Side chains at the interface of a minibinder and an HNH endonuclease domain

The target was an HNH endonuclease 5 domain-containing protein, possibly just one domain of it. Its site was mostly helical, with arginines lying alongside aromatic and other uncharged side chains. All structures and outcomes here are computed predictions, and none was measured in an experiment.

Target sequence: MAQCTYCGSSRSIEQDHVRAQSKGGVTTVPACRVCNRMKGDKSLSEFIRWVKRNDPYRAQRMREHNKGKRGKIAQTIRNNLN

The starting design, an 88-residue minibinder: SAGEQREVERGFAVVAEQLYAILPGRESEPEQIARIAADLSPEDMVDYLADNIDYLRRNPPPGKEAALAEAERHFRSFARFVERLARQ

This is the structural model for those sequences.
Amino acid sequence: MAQCTYCGSSRSIEQDHVRAQSKGGVTTVPACRVCNRMKGDKSLSEFIRWVKRNDPYRAQRMREHNKGKRGKIAQTIRNNLN
Amino acid sequence: SAGEQREVERGFAVVAEQLYAILPGRESEPEQIARIAADLSPEDMVDYLADNIDYLRRNPPPGKEAALAEAERHFRSFARFVERLARQ
């Protein structure tokens, strides 16, 4: 079952351009619609910092989901959430 | 309309505050809830709340069963309201 790359949710999974398509991003990952909408055109780091400031509950879910995961996206999430 | 938008935002905030109160040591600020809602459509607000409820069902805090049930009731009313707006 597909899970959001960012928060681990299984709801309304879409493909997200990690770097905005308008900025030339071509790589997509599965992401829930909520994370997609909150991320918008933000870079990954900007998105994670925004979540940390404004949605501490989602930030904690992101910490839990990305704990111990391999890859650049998971590492970036951990680094920006501390 | 402006009246409908205010009602949607109010309904969203009620449920979000109820869900946040269920987490120990975690209190939402009204400003944070408003910022979350600012760029969400009413349909995305429904998805946001449903997602949080699903998480709490999978990770139930002890002693919060009645509070979660109440939040779920308010969520269902909110979701039905949003569904009605989408049909107009």

The binder's first helix and the following loop met target P56 and Y57. Its second helix lay against target N54 and D55, and its third ran past target R11, R33, R37, R58 and R61. Each round edited the best design so far and was compared with it.

Round 1 evaluated D44->R, and the predicted effect on binding was strongly unfavorable. The aspartate, on the binder's third helix, had formed a salt bridge with target R37. Arginine put a positive charge beside that same residue, probably turning attraction into repulsion. Binder Q32 also lost its hold on target R53 and N54.

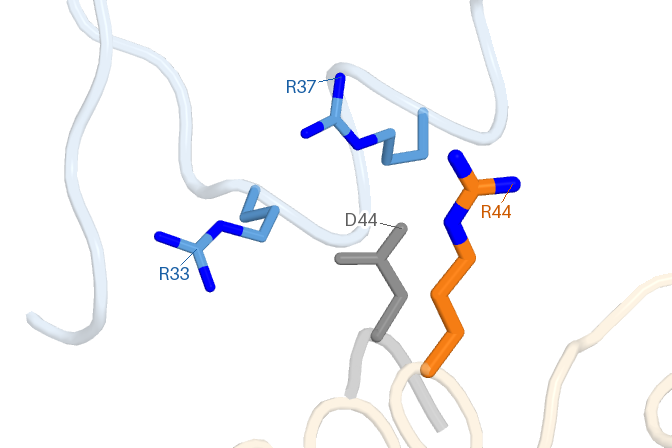
D44->R near target R33 and R37, with the old side chain gray, the new one orange and target residues blue. Dashes in these pictures mark polar contacts in a single prediction; some don't hold up in repeat predictions, and the text doesn't count them.

Following R26->F and L56->E in round 2, the binder was expected to hold about as tightly as before, so neither edit was kept. In the loop, phenylalanine still touched target P56 but gave up Y57. On the third helix, the new glutamate hydrogen-bonded to target Y57. The loss and gain may have offset each other.

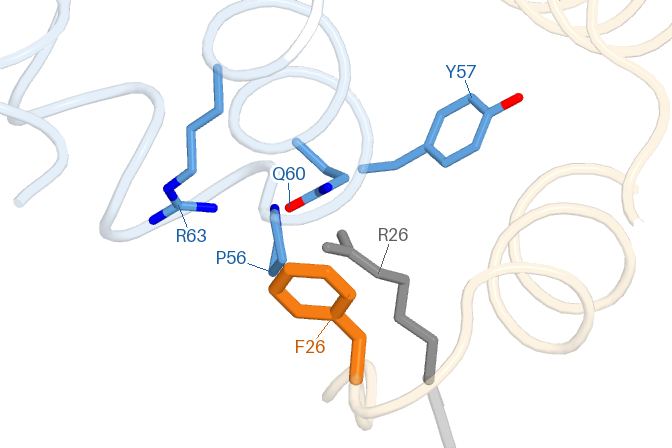
R26->F beside target P56, Y57, Q60 and R63.

Predicted binding was impaired in round 3 by Q32->I with L40->Q. Isoleucine on the second helix still rested on target N54, but could not reproduce glutamine's hydrogen bond to the backbone of target R53. Binder loop position 40 lost only a glancing contact with target R37. The missing bond is a plausible cause, though neither edit was tried alone.

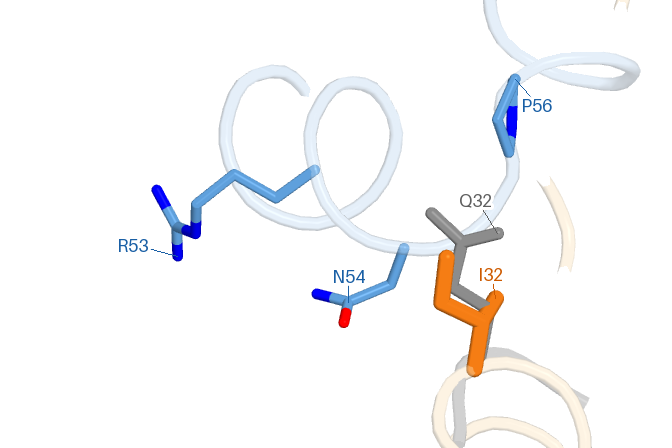
Q32->I beside target R53, N54 and P56.

The R35->D variant of round 4 was predicted to bind far worse. Arginine on the second helix had lain against target N54 and hydrogen-bonded to it, whereas aspartate only grazed target W50 and N54. The much shorter side chain probably lacked the reach to cover this patch.

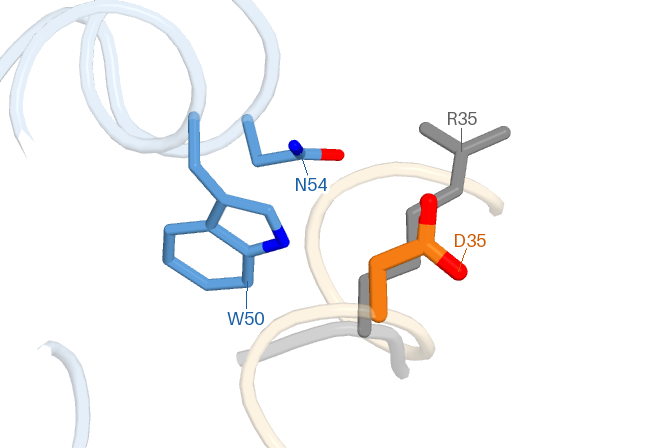
R35->D near target W50 and N54.

Round 5 evaluated R35->I with N52->D, and the prediction was unfavorable. Isoleucine touched target W50 and N54 but offered no hydrogen bond. On the third helix, aspartate turned a hydrogen bond with target R61 into a salt bridge, while binder Y20 lost contact with target Y57. The new charge pair apparently did not make up for the other changes.

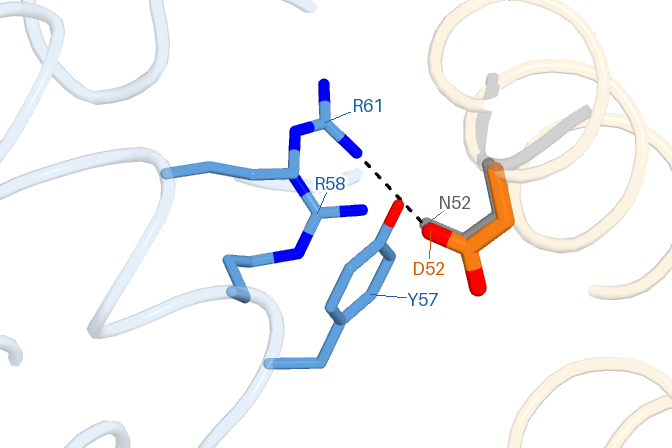
N52->D among target Y57, R58 and R61.

After D51->S and N52->D in round 6, the binder was expected to hold less tightly. Serine on the third helix hydrogen-bonded to target S9 and R61, but being uncharged, it lost the salt bridges to target R58 and R61. Binder D52 paired with target R61 and no longer touched Y57. Moving the acid one position along seemed a poor substitute for the original arrangement.

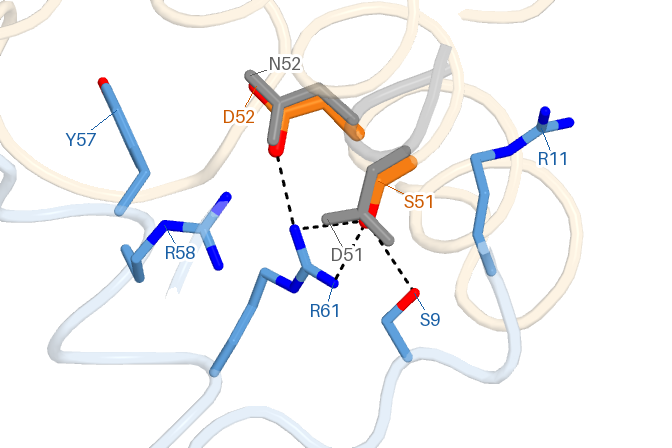
D51->S and N52->D with target S9, R11, Y57, R58 and R61.

Modelled binding improved in round 7 with R26->V and S28->I, and both loop edits were carried forward. Valine preserved the contacts with target P56 and Y57, while isoleucine settled against P56 where serine had made no lasting contact. A proline ring offers a nonpolar face, so covering more of it may explain the pair's advantage.

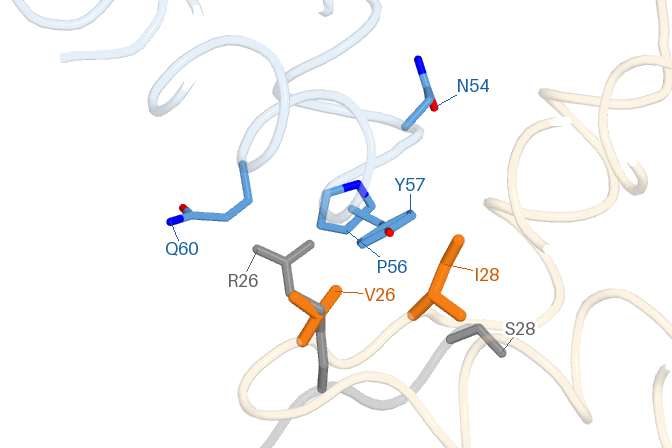
R26->V and S28->I near target N54, P56, Y57 and Q60.

The round 8 variant, E27->D with D47->A, was predicted to bind about as well and was not kept. Either acid at binder loop position 27 merely brushed target P56. Alanine on the third helix gave up a salt bridge to target R33 and only grazed V34, suggesting that this bridge was dispensable.

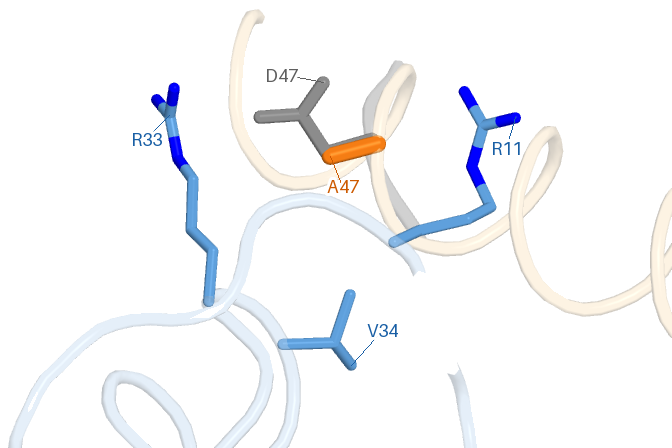
D47->A near target R11, R33 and V34.

Round 9 evaluated R35->E with Y55->L, and the computed effect was neutral, so neither stayed. Glutamate remained against target N54, and leucine on the third helix against target Y57 and R61, although the hydrogen bonds to target N54 and E64 disappeared. Binder Y20 gained one to the backbone of target Y57. Tolerance of the longer acid hints that length mattered more than charge in round 4.

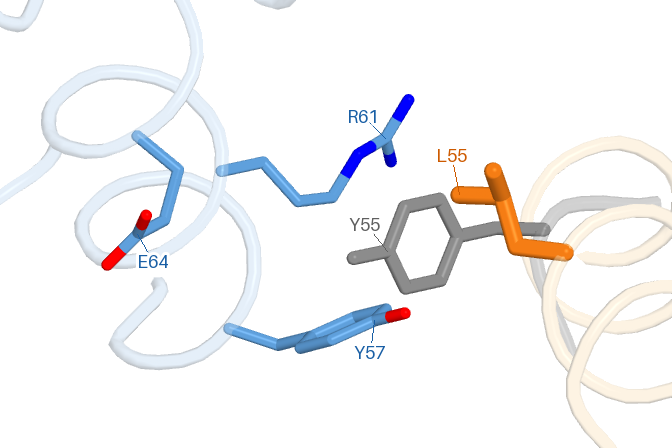
Y55->L beside target Y57, R61 and E64.

Following L23->H and R35->E in round 10, expected affinity was about the same, and the best design so far stood. Histidine took over leucine's contact from the loop to target Y57, and glutamate again lay against target N54 without a hydrogen bond. Changes elsewhere may have balanced out: binder Y20 reached target P56, for example, while binder D51 lost its bridge to target R58.

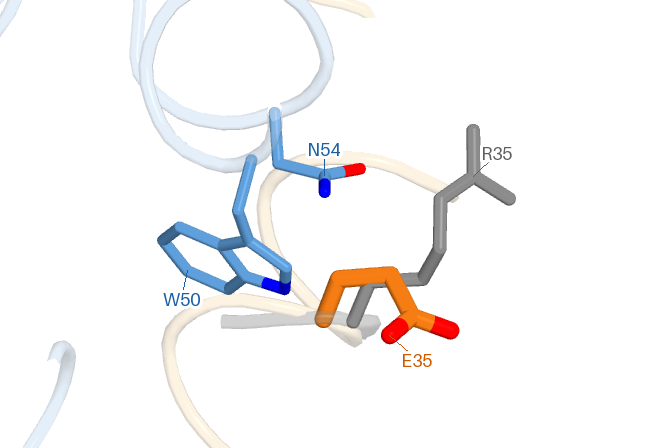
R35->E near target W50 and N54.

Predicted binding was severely impaired by D51->R in round 11. Aspartate had hydrogen-bonded to target S9 and paired with target R58 and R61. The variant could not be placed on the target with confidence, so its contacts are unknown. Repulsion between the added arginine and those on the target is a reasonable inference.

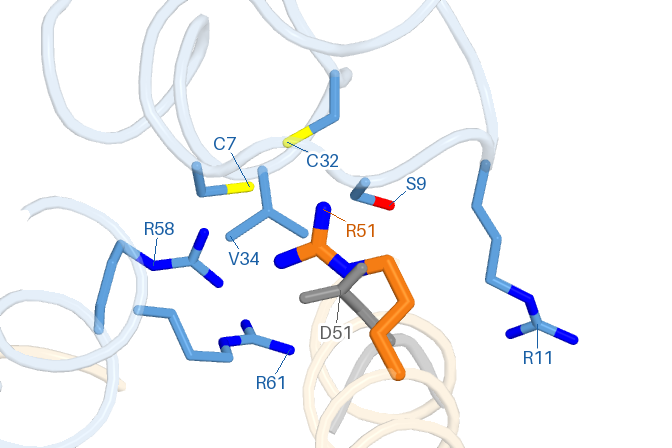
D51->R with target residues including S9, R11, R58 and R61.

The round 12 variant, I36->K with Y48->W, was predicted to bind worse. Lysine on the second helix traded packing against target N54 and D55 for a salt bridge with D55. Tryptophan on the third helix kept a hydrogen bond to target D55 but lost V34 and M38, and binder Q32 came away from target R53 and N54. Close fit may have been worth more than the added charge pair.

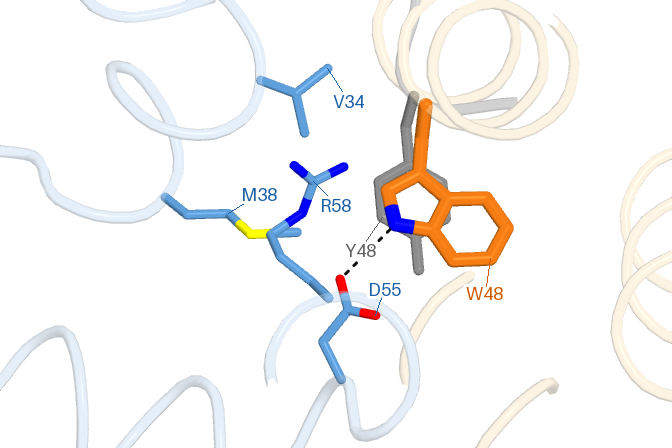
Y48->W among target V34, M38, D55 and R58.

Round 13 evaluated L23->M alone, and the prediction was favorable, making this the best design so far. Both side chains rested on target Y57. The gains lay elsewhere: binder Y20 reached target P56 and hydrogen-bonded to the Y57 backbone, and binder D51 touched target V34. Flexible, unbranched methionine may have let its neighbors settle more closely.

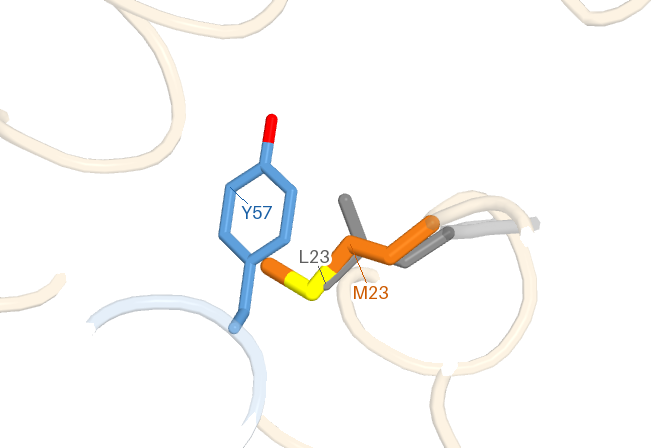
L23->M beside target Y57.

With I36->V and A50->L in round 14, the binder was expected to hold less tightly. Isoleucine had spanned target W50, N54 and D55, but the smaller valine reached only D55. Leucine on the third helix made fuller contact with target R11, which apparently did not compensate. Binder Y20 also lost its hydrogen bonds to target D55 and Y57.

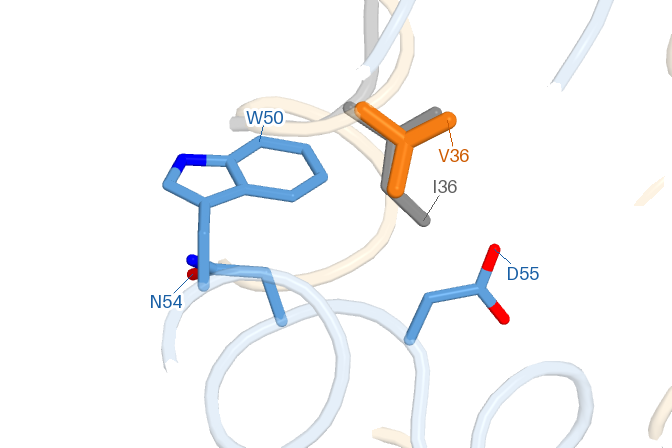
I36->V near target W50, N54 and D55.

Modelled binding was impaired in round 15 by R35->K with D51->G. Lysine stayed against target N54 but dropped the hydrogen bond. Glycine, having no side chain, surrendered the bond to target S9 and the bridges to target R58 and R61. It can also destabilize a helix, though the cost cannot be assigned to either edit alone.

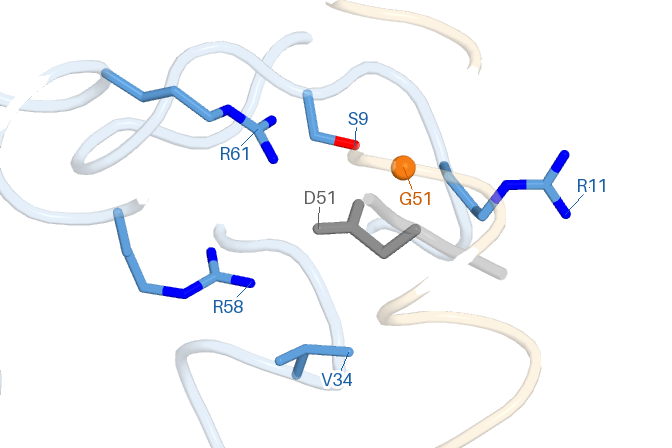
D51->G with target S9, R11, V34, R58 and R61.

The round 16 variant, G25->N with Y48->L, was predicted to bind far worse. The loop edit removed only a faint contact with target Q60. Tyrosine had covered target V34, M38 and D55 and hydrogen-bonded to D55, while leucine retained just V34. Losing both ring and hydroxyl seems the likelier cause, although the edits were not separated.

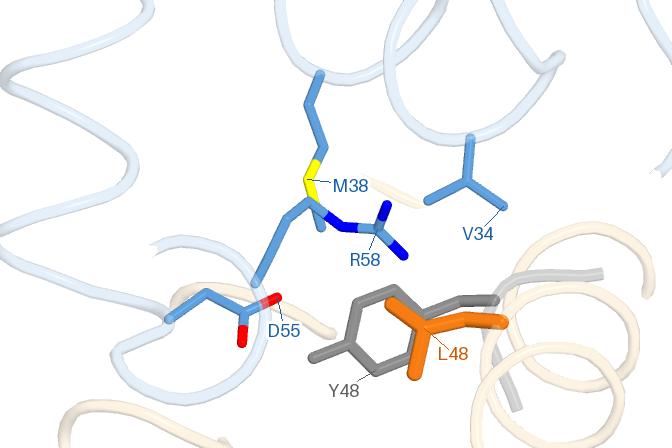
Y48->L among target V34, M38, D55 and R58.

Round 17 evaluated D39->M with D51->F, and the predicted effect was neutral, so neither was kept. Methionine on the second helix exchanged a salt bridge with target K42 for packing against target M38 and W50. Phenylalanine lost aspartate's polar bonds but lay against target C7, S9, R58 and R61. New packing at either position may have paid for the lost charge pairs.

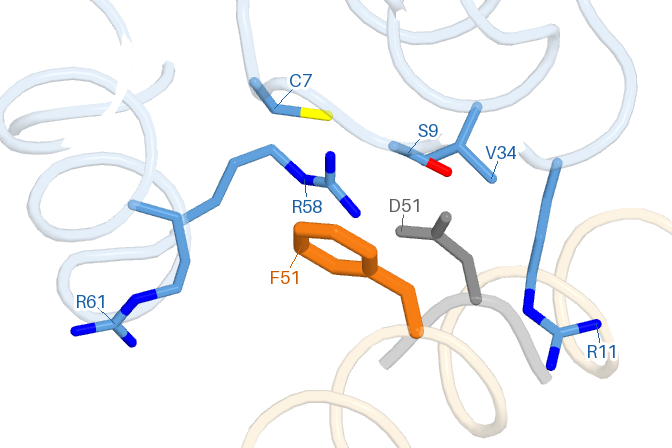
D51->F with target residues including C7, S9, R58 and R61.

Following D39->V and N52->I in round 18, the binder was expected to hold more tightly, and both edits were carried forward. Valine gave up the bridge to target K42 and sat against W50, while isoleucine replaced a hydrogen bond to target R61 with contact on Y57. Binder I36 and L40 also reached target M38. Together, the nonpolar side chains probably suited these aromatic surfaces better.

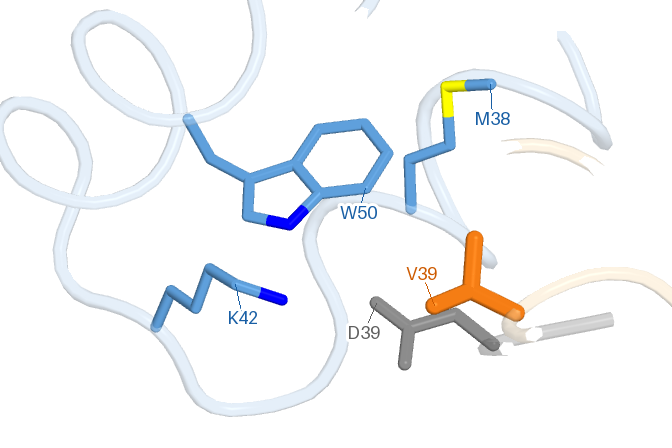
D39->V near target M38, K42 and W50.

Predicted binding was impaired in round 19 by Q32->F with A50->S. Phenylalanine stayed on target N54 but lost target P56 and the hydrogen bond to the R53 backbone. Serine touched target R11 just as alanine had. As in round 3, the result suggests a role for glutamine's amide without isolating it.

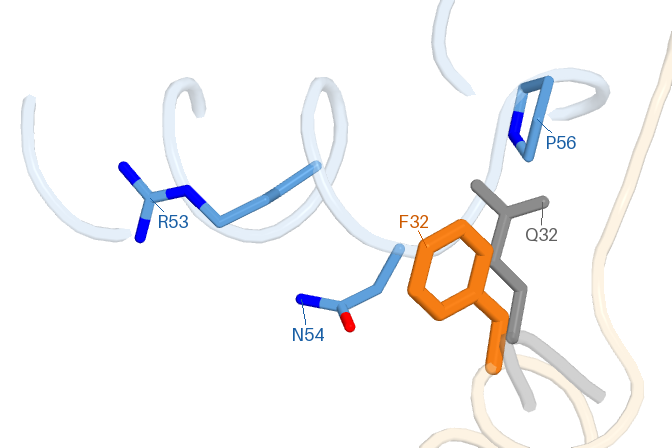
Q32->F beside target R53, N54 and P56.

The best design overall came from round 18 and carried L23->M, R26->V, S28->I, D39->V and N52->I. It was predicted to bind far better than the start, with a confidently modelled interface.

Final sequence: SAGEQREVERGFAVVAEQLYAIMPGVEIEPEQIARIAAVLSPEDMVDYLADIIDYLRRNPPPGKEAALAEAERHFRSFARFVERLARQ

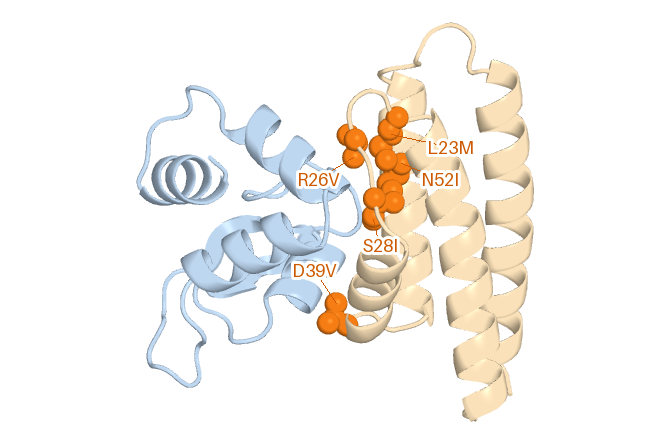
The whole final complex, with the target pale blue, the binder pale orange and side chains that differ from the start as orange spheres.

Against this target, the predictions favor nonpolar cover for its exposed rings: binder M23 and I52 on target Y57, binder V26 and I28 on target P56, and binder V39 on target W50. Of these, only methionine's benefit was isolated. They also favor side chains that combine packing with hydrogen bonding, namely binder Y48 at target D55 and binder Q32 at the target R53 backbone, supported by a full-sized isoleucine at binder position 36. Binder Y20 made similar mixed contacts but was never edited, and binder position 35 seems to need a long side chain that reaches target N54.

Facing the target's arginines, the predictions favor aspartate at binder positions 44 and 51, although phenylalanine at 51 was tolerated in one pairing and the acid at 47 appeared optional. The clearest things to avoid in the binder are arginine at 44 or 51 and aspartate at 35. Paired edits also argue against replacing Y48, making position 32 nonpolar, or shrinking positions 36 and 51.